Student: The target is an alpha-D-phosphohexomutase C-terminal domain-containing protein from Gammaproteobacteria.

Target sequence: MIPWLLVAGIMSSSGKPLSELVNDRMKLFPCSGEINRKLTDPRGALEVIREHYSADALCVDETDGLSFEFTDWRFNLRMSNTEPVIRLNVESRGDPALMTKQTDEILALLKDQ

Starting nanobody, numbered sequentially along the chain: QVQLVESGGGLVQAEGSLRLSCLVSGDVDDDSLLGWYRQAPGKQREFVARIRDVRGIHYADSVRGRFTISKDNSKKTLYLQMGSLQPEDTAVYYCRLIIENGYWGQGTQVTVSS

Tutor: Every structure and binding outcome here is a computed prediction rather than a measurement.

Student: The first mutant carries Arg50Gln, Ile99Val and Glu100Gln. In the binder, Arg50 contacts the target's Glu51, His52 and Leu109, Ile99 rests on its Asp104, and Glu100 contacts its Arg37, Asp104 and Leu107. True or false: these substitutions would favor binding.

Tutor: False; they are predicted to disfavor it strongly, and no reliable complex emerges. Neutral glutamines cannot keep the salt bridges to the target's Glu51 and Arg37, a plausible cause, though the three effects cannot be separated.

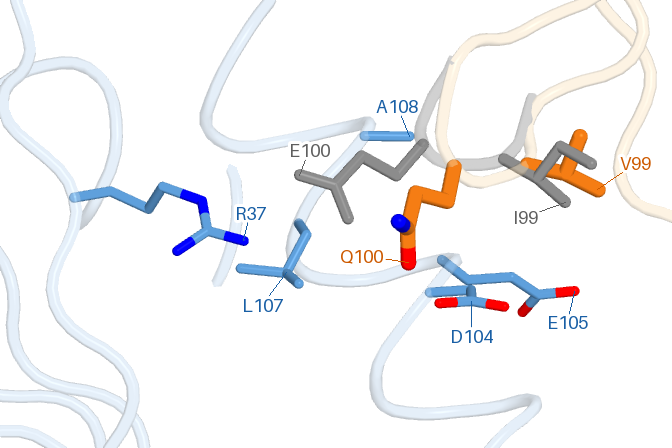
Glu100Gln and Ile99Val overlaid on the parent's pose near target Arg37, Asp104 and Leu107, with old side chains gray, new ones orange and target residues blue. Throughout, dashed lines are the polar contacts of just the one model drawn; the text goes by what most predictions agree on, which may be fewer bonds.

Student: The binder's Arg52 forms a salt bridge with the target's Glu105 and lies near its like-charged Lys101. Is Arg52Lys a gain-of-affinity substitution?

Tutor: No, predicted affinity is about unchanged, so the parent stays. Lysine keeps the salt bridge and adds a hydrogen bond to the target's Gln102. Either positive side chain seems to serve.

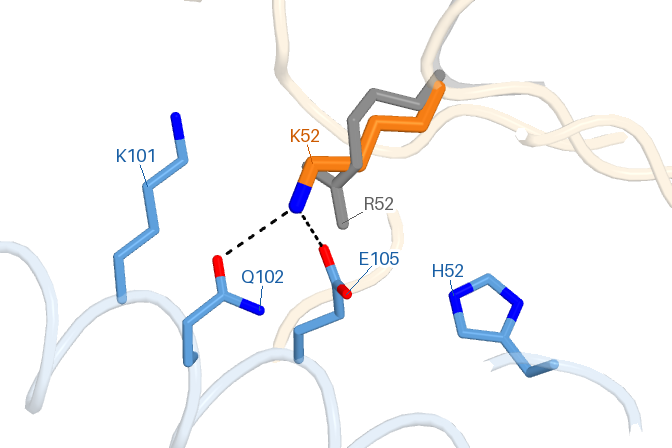
Arg52Lys with target Lys101, Gln102 and Glu105.

Student: Ile98, in CDR3, sits against the target's Leu109. Would the nanobody bind better or worse after Ile98Tyr?

Tutor: Much worse, by prediction, with no trustworthy placement on the target. A large aromatic ring probably does not fit where the compact isoleucine meets the helix.

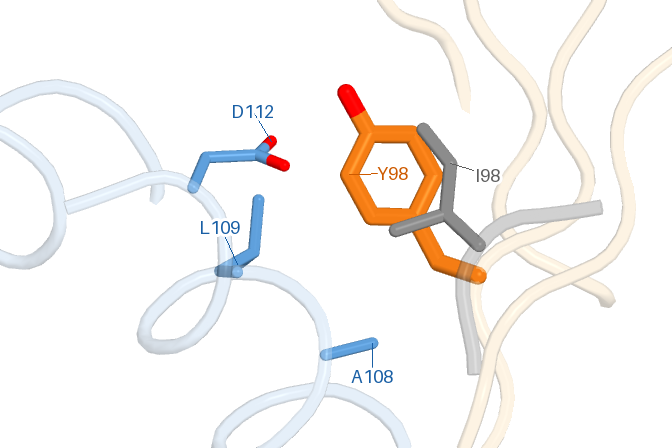
Ile98Tyr with target Ala108, Leu109 and Asp112.

Student: The binder's Asp31 forms a salt bridge and a backbone hydrogen bond with the target's Lys101, Gly56 has no lasting contact, and Ile99 leans on the target's Asp104. Do Asp31Asn, Gly56Arg and Ile99Ser together damage the interface?

Tutor: No, they are predicted to benefit binding, and this mutant becomes the parent. Arg56 forms a salt bridge with the target's Asp56, while Asn31 and Ser99 only graze the target. The binder's Arg64 also replaces Arg50 as the partner of target Glu51. The added charge pair may help, but no single substitution can take the credit.

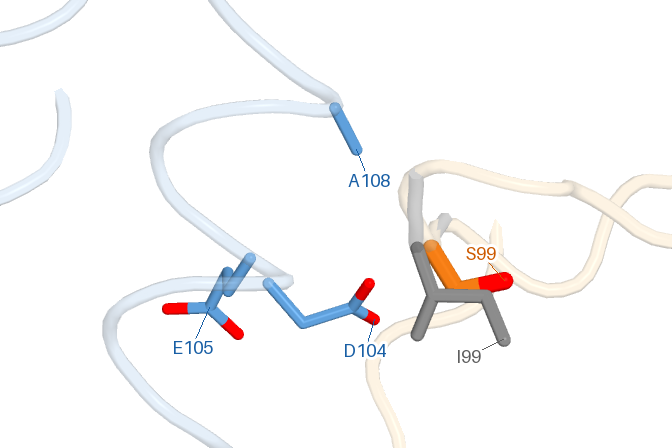
Ile99Ser with target Asp104, Glu105 and Ala108.

Student: The binder's Leu33 lies against the target's His52 and Glu105, Arg50 against its His52 and Leu109, and Arg96 pairs with its Asp112. Which way does affinity move with Leu33Tyr, Arg50His and Arg96Lys?

Tutor: Sharply downward in the prediction, which finds no convincing arrangement. Tyrosine may crowd the interface, and the shorter replacements for the arginines may miss their partners.

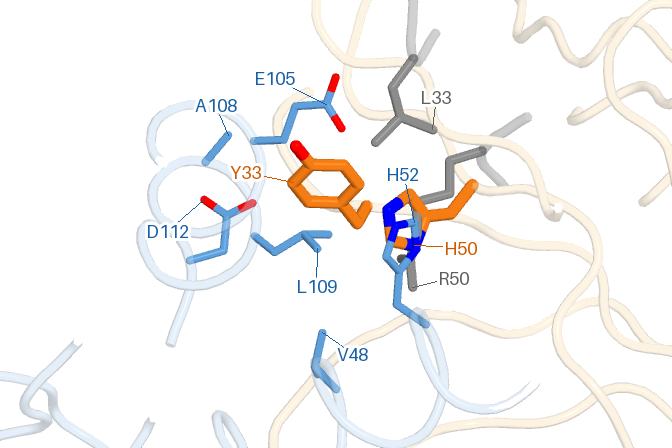
Arg50His and Leu33Tyr with target His52, Glu105, Leu109 and Asp112.

Student: Glu100 makes a salt bridge with the target's Arg37 and touches its Asp104 and Leu107. Is Glu100Asp bad news for binding?

Tutor: Yes, predicted binding weakens. Aspartate still touches Asp104 and Leu107, but pairs with the target's Lys111 instead of Arg37. Being one carbon shorter, it probably cannot reach Arg37, so length seems to matter as well as charge.

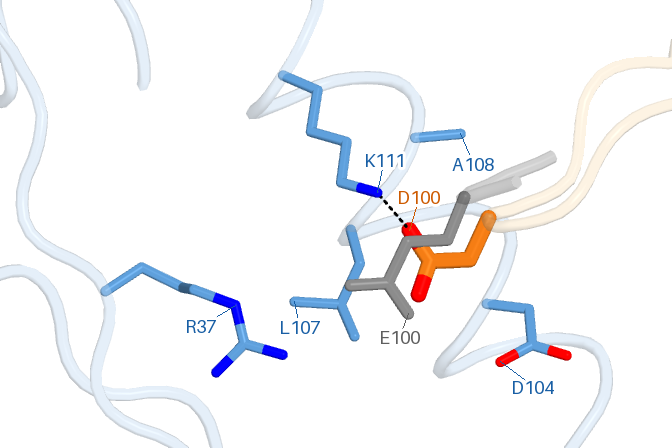
Glu100Asp with target Arg37, Asp104, Leu107 and Lys111.

Student: Beside that same glutamate, the binder's Asn101 just brushes the target's Asp104. True or false: Glu100Tyr with Asn101Asp would favor binding.

Tutor: False; the pair is predicted to disfavor it heavily, leaving no dependable complex. Tyrosine cannot form the salt bridge to the target's Arg37, and the new aspartate may be repelled by Asp104.

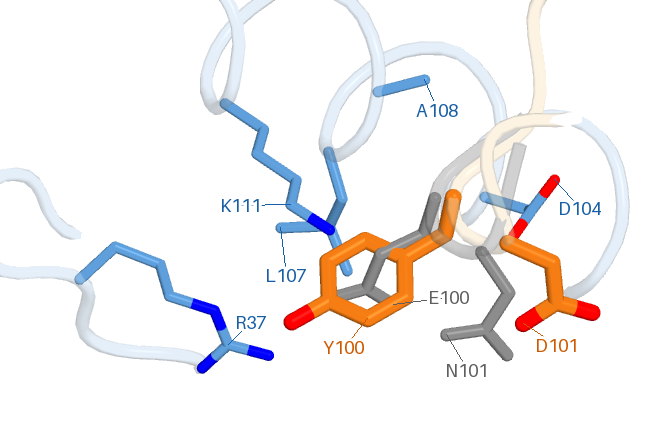
Glu100Tyr and Asn101Asp with target Arg37, Asp104 and Leu107.

Student: Arg50 hydrogen-bonds to the target's His52, Arg96 pairs with its Asp112, and Ser99 skims its Asp104 and Ala108. Do Arg50His, Arg96Leu and Ser99Asn bring a gain in affinity?

Tutor: No, predicted affinity drops steeply, and the binder's position becomes uncertain. Leucine offers Asp112 no countercharge and histidine lacks arginine's reach; either could contribute.

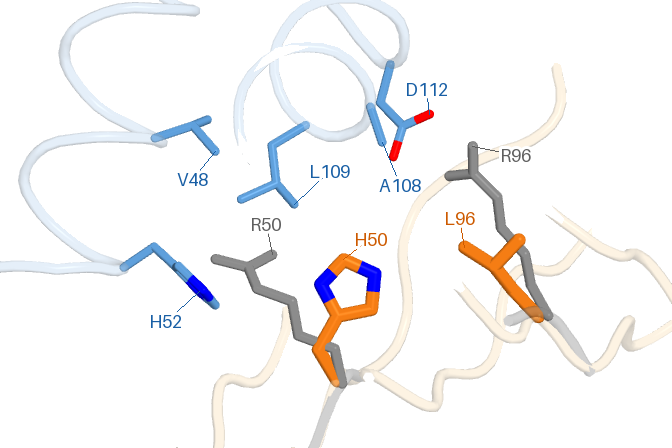
Arg50His and Arg96Leu overlaid on the parent's pose near target His52, Leu109 and Asp112.

Student: Asn31 lightly touches the target's Lys101, Arg50 meets its His52 and Leu109, and Glu100 pairs with its Arg37. Is binding better or worse after Asn31Tyr, Arg50Lys and Glu100Lys?

Tutor: Far worse, according to the prediction, with no credible binding mode. Reversing the charge at position 100 would turn attraction to Arg37 into repulsion, although the other substitutions may share the blame.

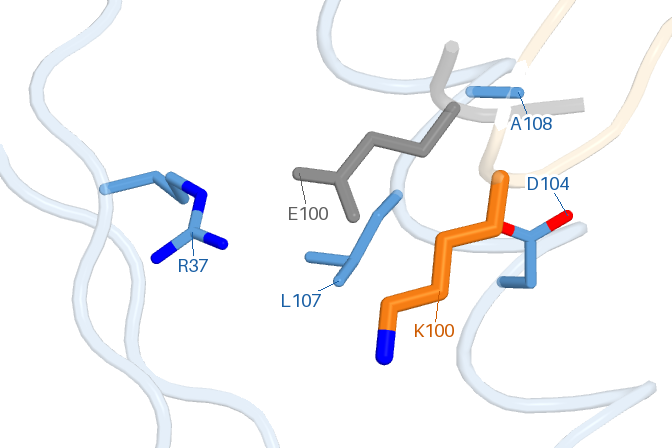
Glu100Lys overlaid on the parent's pose near target Arg37, Asp104 and Leu107.

Student: Leu33 touches the target's His52 and Glu105, while Arg52 and Arg96 pair with its Glu105 and Asp112. Would Leu33Asp, Arg52Asp and Arg96Ile damage the interface?

Tutor: Yes, binding is expected to suffer badly, and no clear complex forms. Two salt bridges become impossible, and two new acids would face Glu105, probably repelling it.

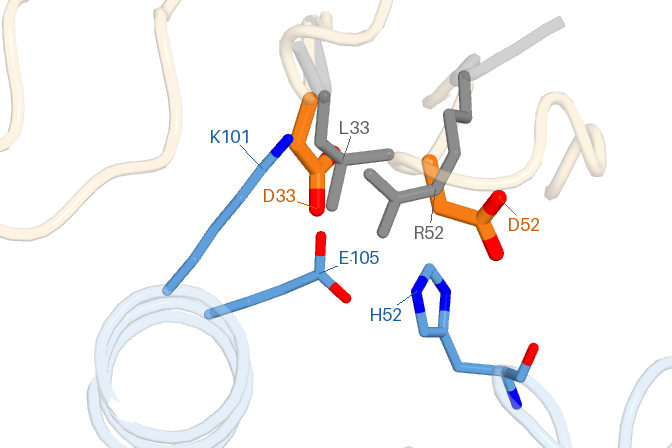
Leu33Asp and Arg52Asp overlaid on the parent's pose near target His52, Lys101 and Glu105.

Student: His58, in CDR2, rests on the target's Glu51 and His52. In which direction does His58Tyr move affinity?

Tutor: Upward, as modelled, making this the new parent. Tyrosine keeps both contacts and hydrogen-bonds to the backbone of His52, so the longer ring with its hydroxyl may seat this edge better. Elsewhere, Arg50 gains a salt bridge to target Asp112, Leu33 reaches target Leu109 and Arg56 reaches target Ala55, while Arg64 loses target Glu51.

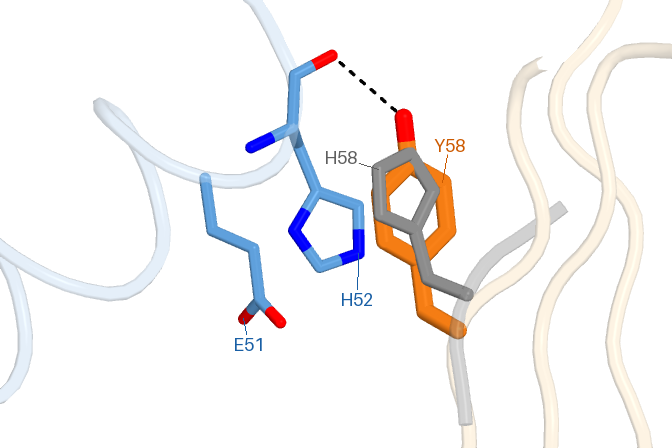
His58Tyr with target Glu51 and His52.

Student: The binder's Arg56 lies against the target's Ala55 and forms a salt bridge with its Asp56. Is Arg56Leu bad news?

Tutor: Yes, very bad news for predicted binding. Leucine hardly reaches Asp56. The binder's Leu33 also loses target Leu109, and Arg50 loses target Asp112, although Glu100 gains a backbone hydrogen bond to target Lys111. This lone substitution suggests that the long, positive side chain anchors CDR2.

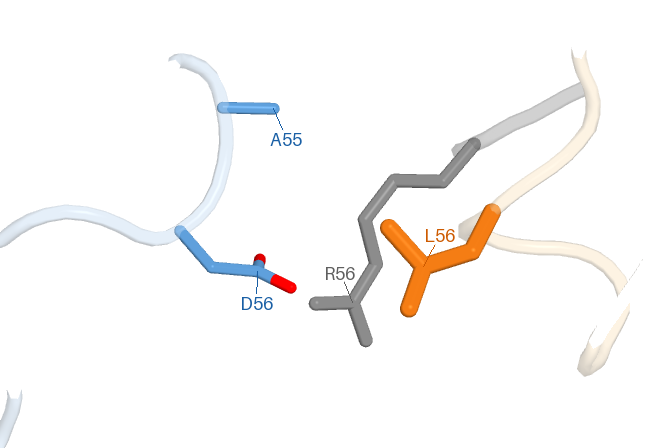
Arg56Leu with target Ala55 and Asp56.

Student: Arg55 grazes the target's Ala55 and Asp56, and Glu100 still pairs with its Arg37. True or false: Arg55Thr with Glu100Tyr would favor binding.

Tutor: False; predicted binding is much poorer. Thr55 makes no persistent contact, and Tyr100 lies against the target's Asp104, Leu107 and Lys111 without the Arg37 salt bridge. The binder's Leu33, Arg50 and Arg56 each lose a contact too. Extra packing seems not to replace the charge pair, though Thr55 may also cost something.

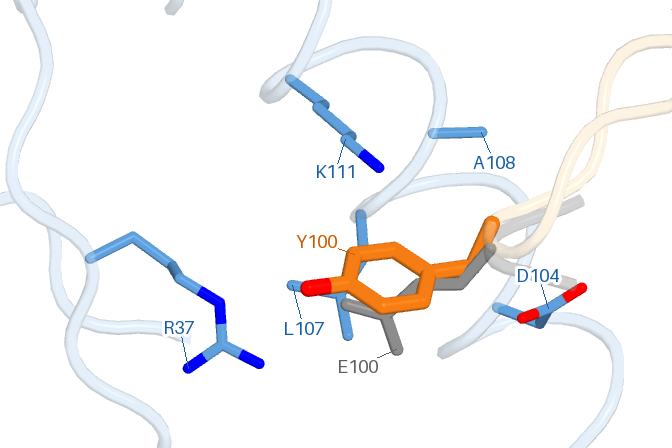
Glu100Tyr with target Arg37, Asp104, Leu107 and Lys111.

Student: The binder's Asp53 has no regular partner, whereas Glu100 has the target's Arg37, Asp104 and Leu107. Is Asp53Thr with Glu100Asp a gain-of-affinity combination?

Tutor: No, it reduces predicted affinity. Thr53 also lacks a partner, and Asp100 again swaps Arg37 for the target's Lys111, this time losing Leu107. Leu33 and Ile98 slip off target Leu109, and Arg50 off target Asp112. That fits the earlier result with aspartate alone.

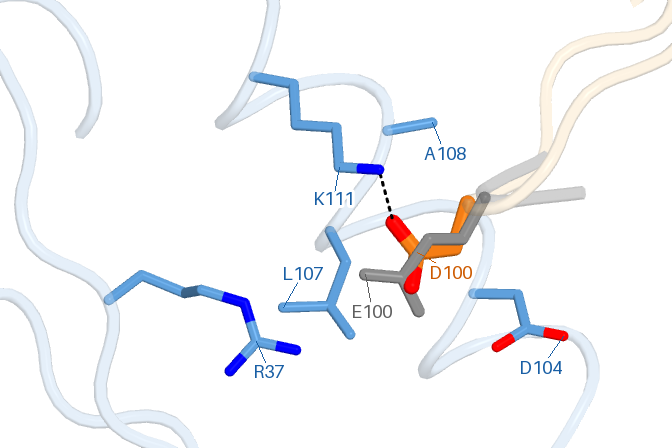
Glu100Asp with target Arg37, Asp104, Leu107 and Lys111.

Student: Val54 makes no sustained contact, and Ile98 sits on the target's Leu109. Would the nanobody bind better or worse after Val54Ala and Ile98Val?

Tutor: Better, in the prediction, so both pass into the new parent. Val98 keeps Leu109 and Ala54 stays clear, while Leu33 loses target His52 and Arg56 loses target Ala55. Those contacts do not explain the gain. A snug site at 98 would fit tyrosine's poor showing, but the credit could belong to either substitution.

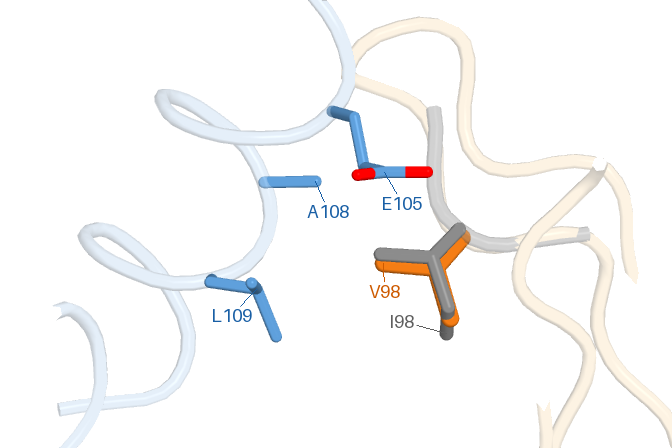
Ile98Val with target Glu105, Ala108 and Leu109.

Student: In this parent, Arg50, Arg55 and Glu100 form salt bridges with the target's Asp112, Asp56 and Arg37, respectively. Do Arg50Gly, Arg55Val and Glu100Thr harm the interface?

Tutor: Yes, binding is predicted to suffer severely, with no well-defined complex. None of the replacements is charged, so losing those pairings together is the likely reason.

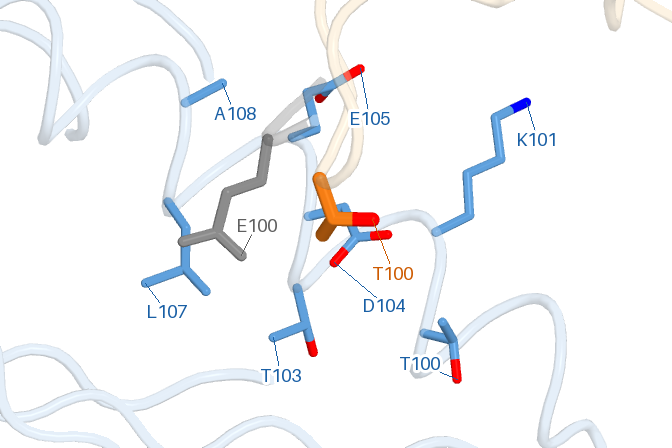
Glu100Thr overlaid on the parent's pose near target Asp104, Leu107 and Ala108.

Student: Leu33 rests on the target's Glu105 and Leu109, Arg56 pairs with its Asp56, and Glu100 with its Arg37. Where does affinity go with Leu33Tyr, Arg56Lys and Glu100Ile?

Tutor: Far downward, as computed, and the placement is unreliable. Isoleucine cannot pair with Arg37, and tyrosine may be too bulky. With those alongside, we cannot tell whether lysine would serve at 56.

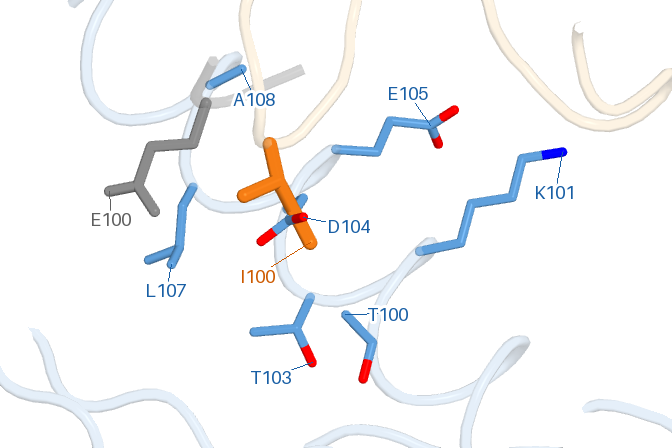
Glu100Ile overlaid on the parent's pose near target Asp104, Leu107 and Ala108.

Student: Arg50 contacts the target's His52, Leu109 and Asp112, Arg56 its Asp56, and Ser99 faintly its Asp104 and Ala108. Are Arg50Lys, Arg56Leu and Ser99Phe bad news?

Tutor: Yes, predicted binding falls a long way, and no convincing complex appears. Arg56Leu was already very costly alone and may account for this, although phenylalanine could also crowd the helix.

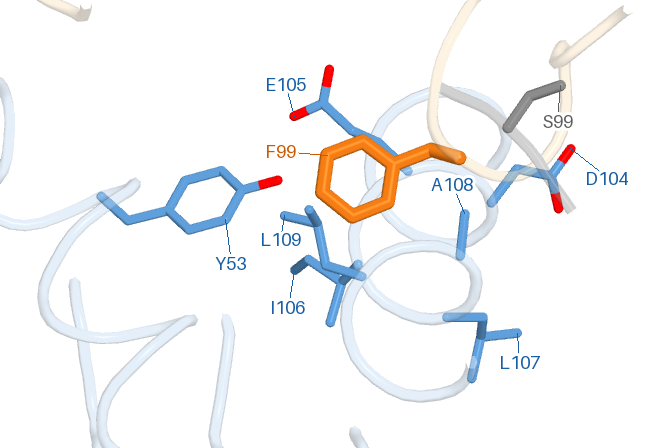
Ser99Phe overlaid on the parent's pose near target Asp104, Glu105 and Ala108.

Student: Tyr58 lies on the target's Glu51 and His52, hydrogen-bonding to the latter's backbone. True or false: Tyr58Trp would favor binding.

Tutor: False; predicted binding is essentially unaffected, and the parent stays. Tryptophan covers the same residues and bonds to the backbone of Glu51 instead. Either large ring with a hydrogen-bond donor seems to suit.

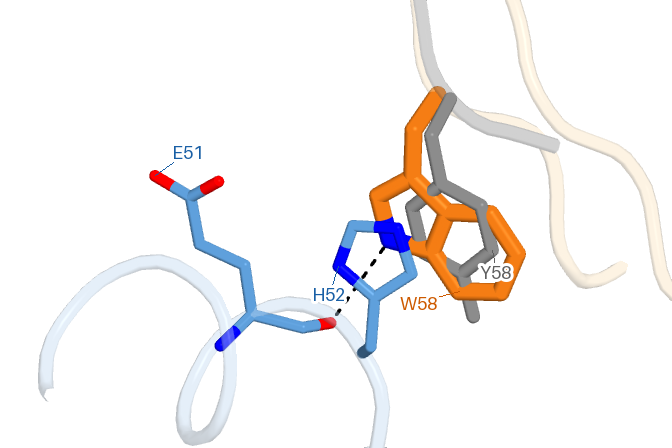
Tyr58Trp with target Glu51 and His52.

Student: Which design comes out best overall?

Tutor: The one carrying Asp31Asn, Val54Ala, Gly56Arg, His58Tyr, Ile98Val and Ile99Ser. It has a confidently modelled interface and is predicted to bind far better than the starting nanobody.

Its sequence is: QVQLVESGGGLVQAEGSLRLSCLVSGDVDDNSLLGWYRQAPGKQREFVARIRDARRIYYADSVRGRFTISKDNSKKTLYLQMGSLQPEDTAVYYCRLVSENGYWGQGTQVTVSS

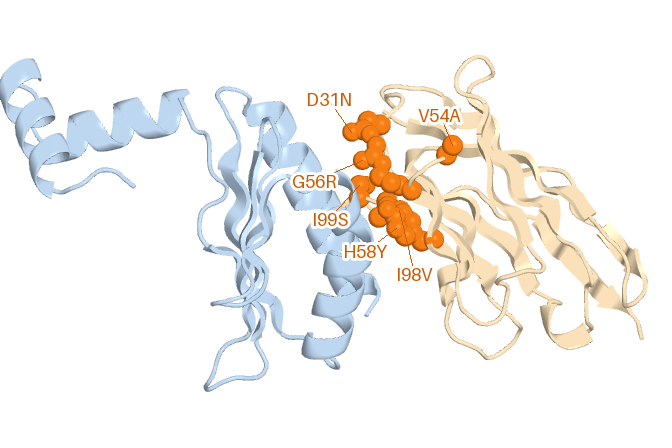
The whole final complex, with the target pale blue, the binder pale orange and side chains that differ from the start as orange spheres.

Student: What does this target want from a binder?

Tutor: The predictions favor positive side chains facing the acids on its helices. The binder's Arg55 and Arg56 meet target Asp56, arginine or lysine at 52 meets Glu105, and Arg50 and Arg96 meet Asp112, helped by Tyr37. The evidence is clearest for Arg56, since Arg50, Arg55 and Arg96 change only alongside other substitutions. Binder acids answer the target's positive charges: Asp29 pairs with Lys101, and position 100 favors glutamate, long enough to reach Arg37.

Between these charges, the predictions favor modest aliphatic side chains, Leu33 and Val98, against the target's Leu109, and tyrosine or tryptophan at 58 over its Glu51 and His52. They disfavor a bulky ring at 98, leucine at 56 and a shorter acid at 100, along with combinations that strip away salt bridges or bring like charges together.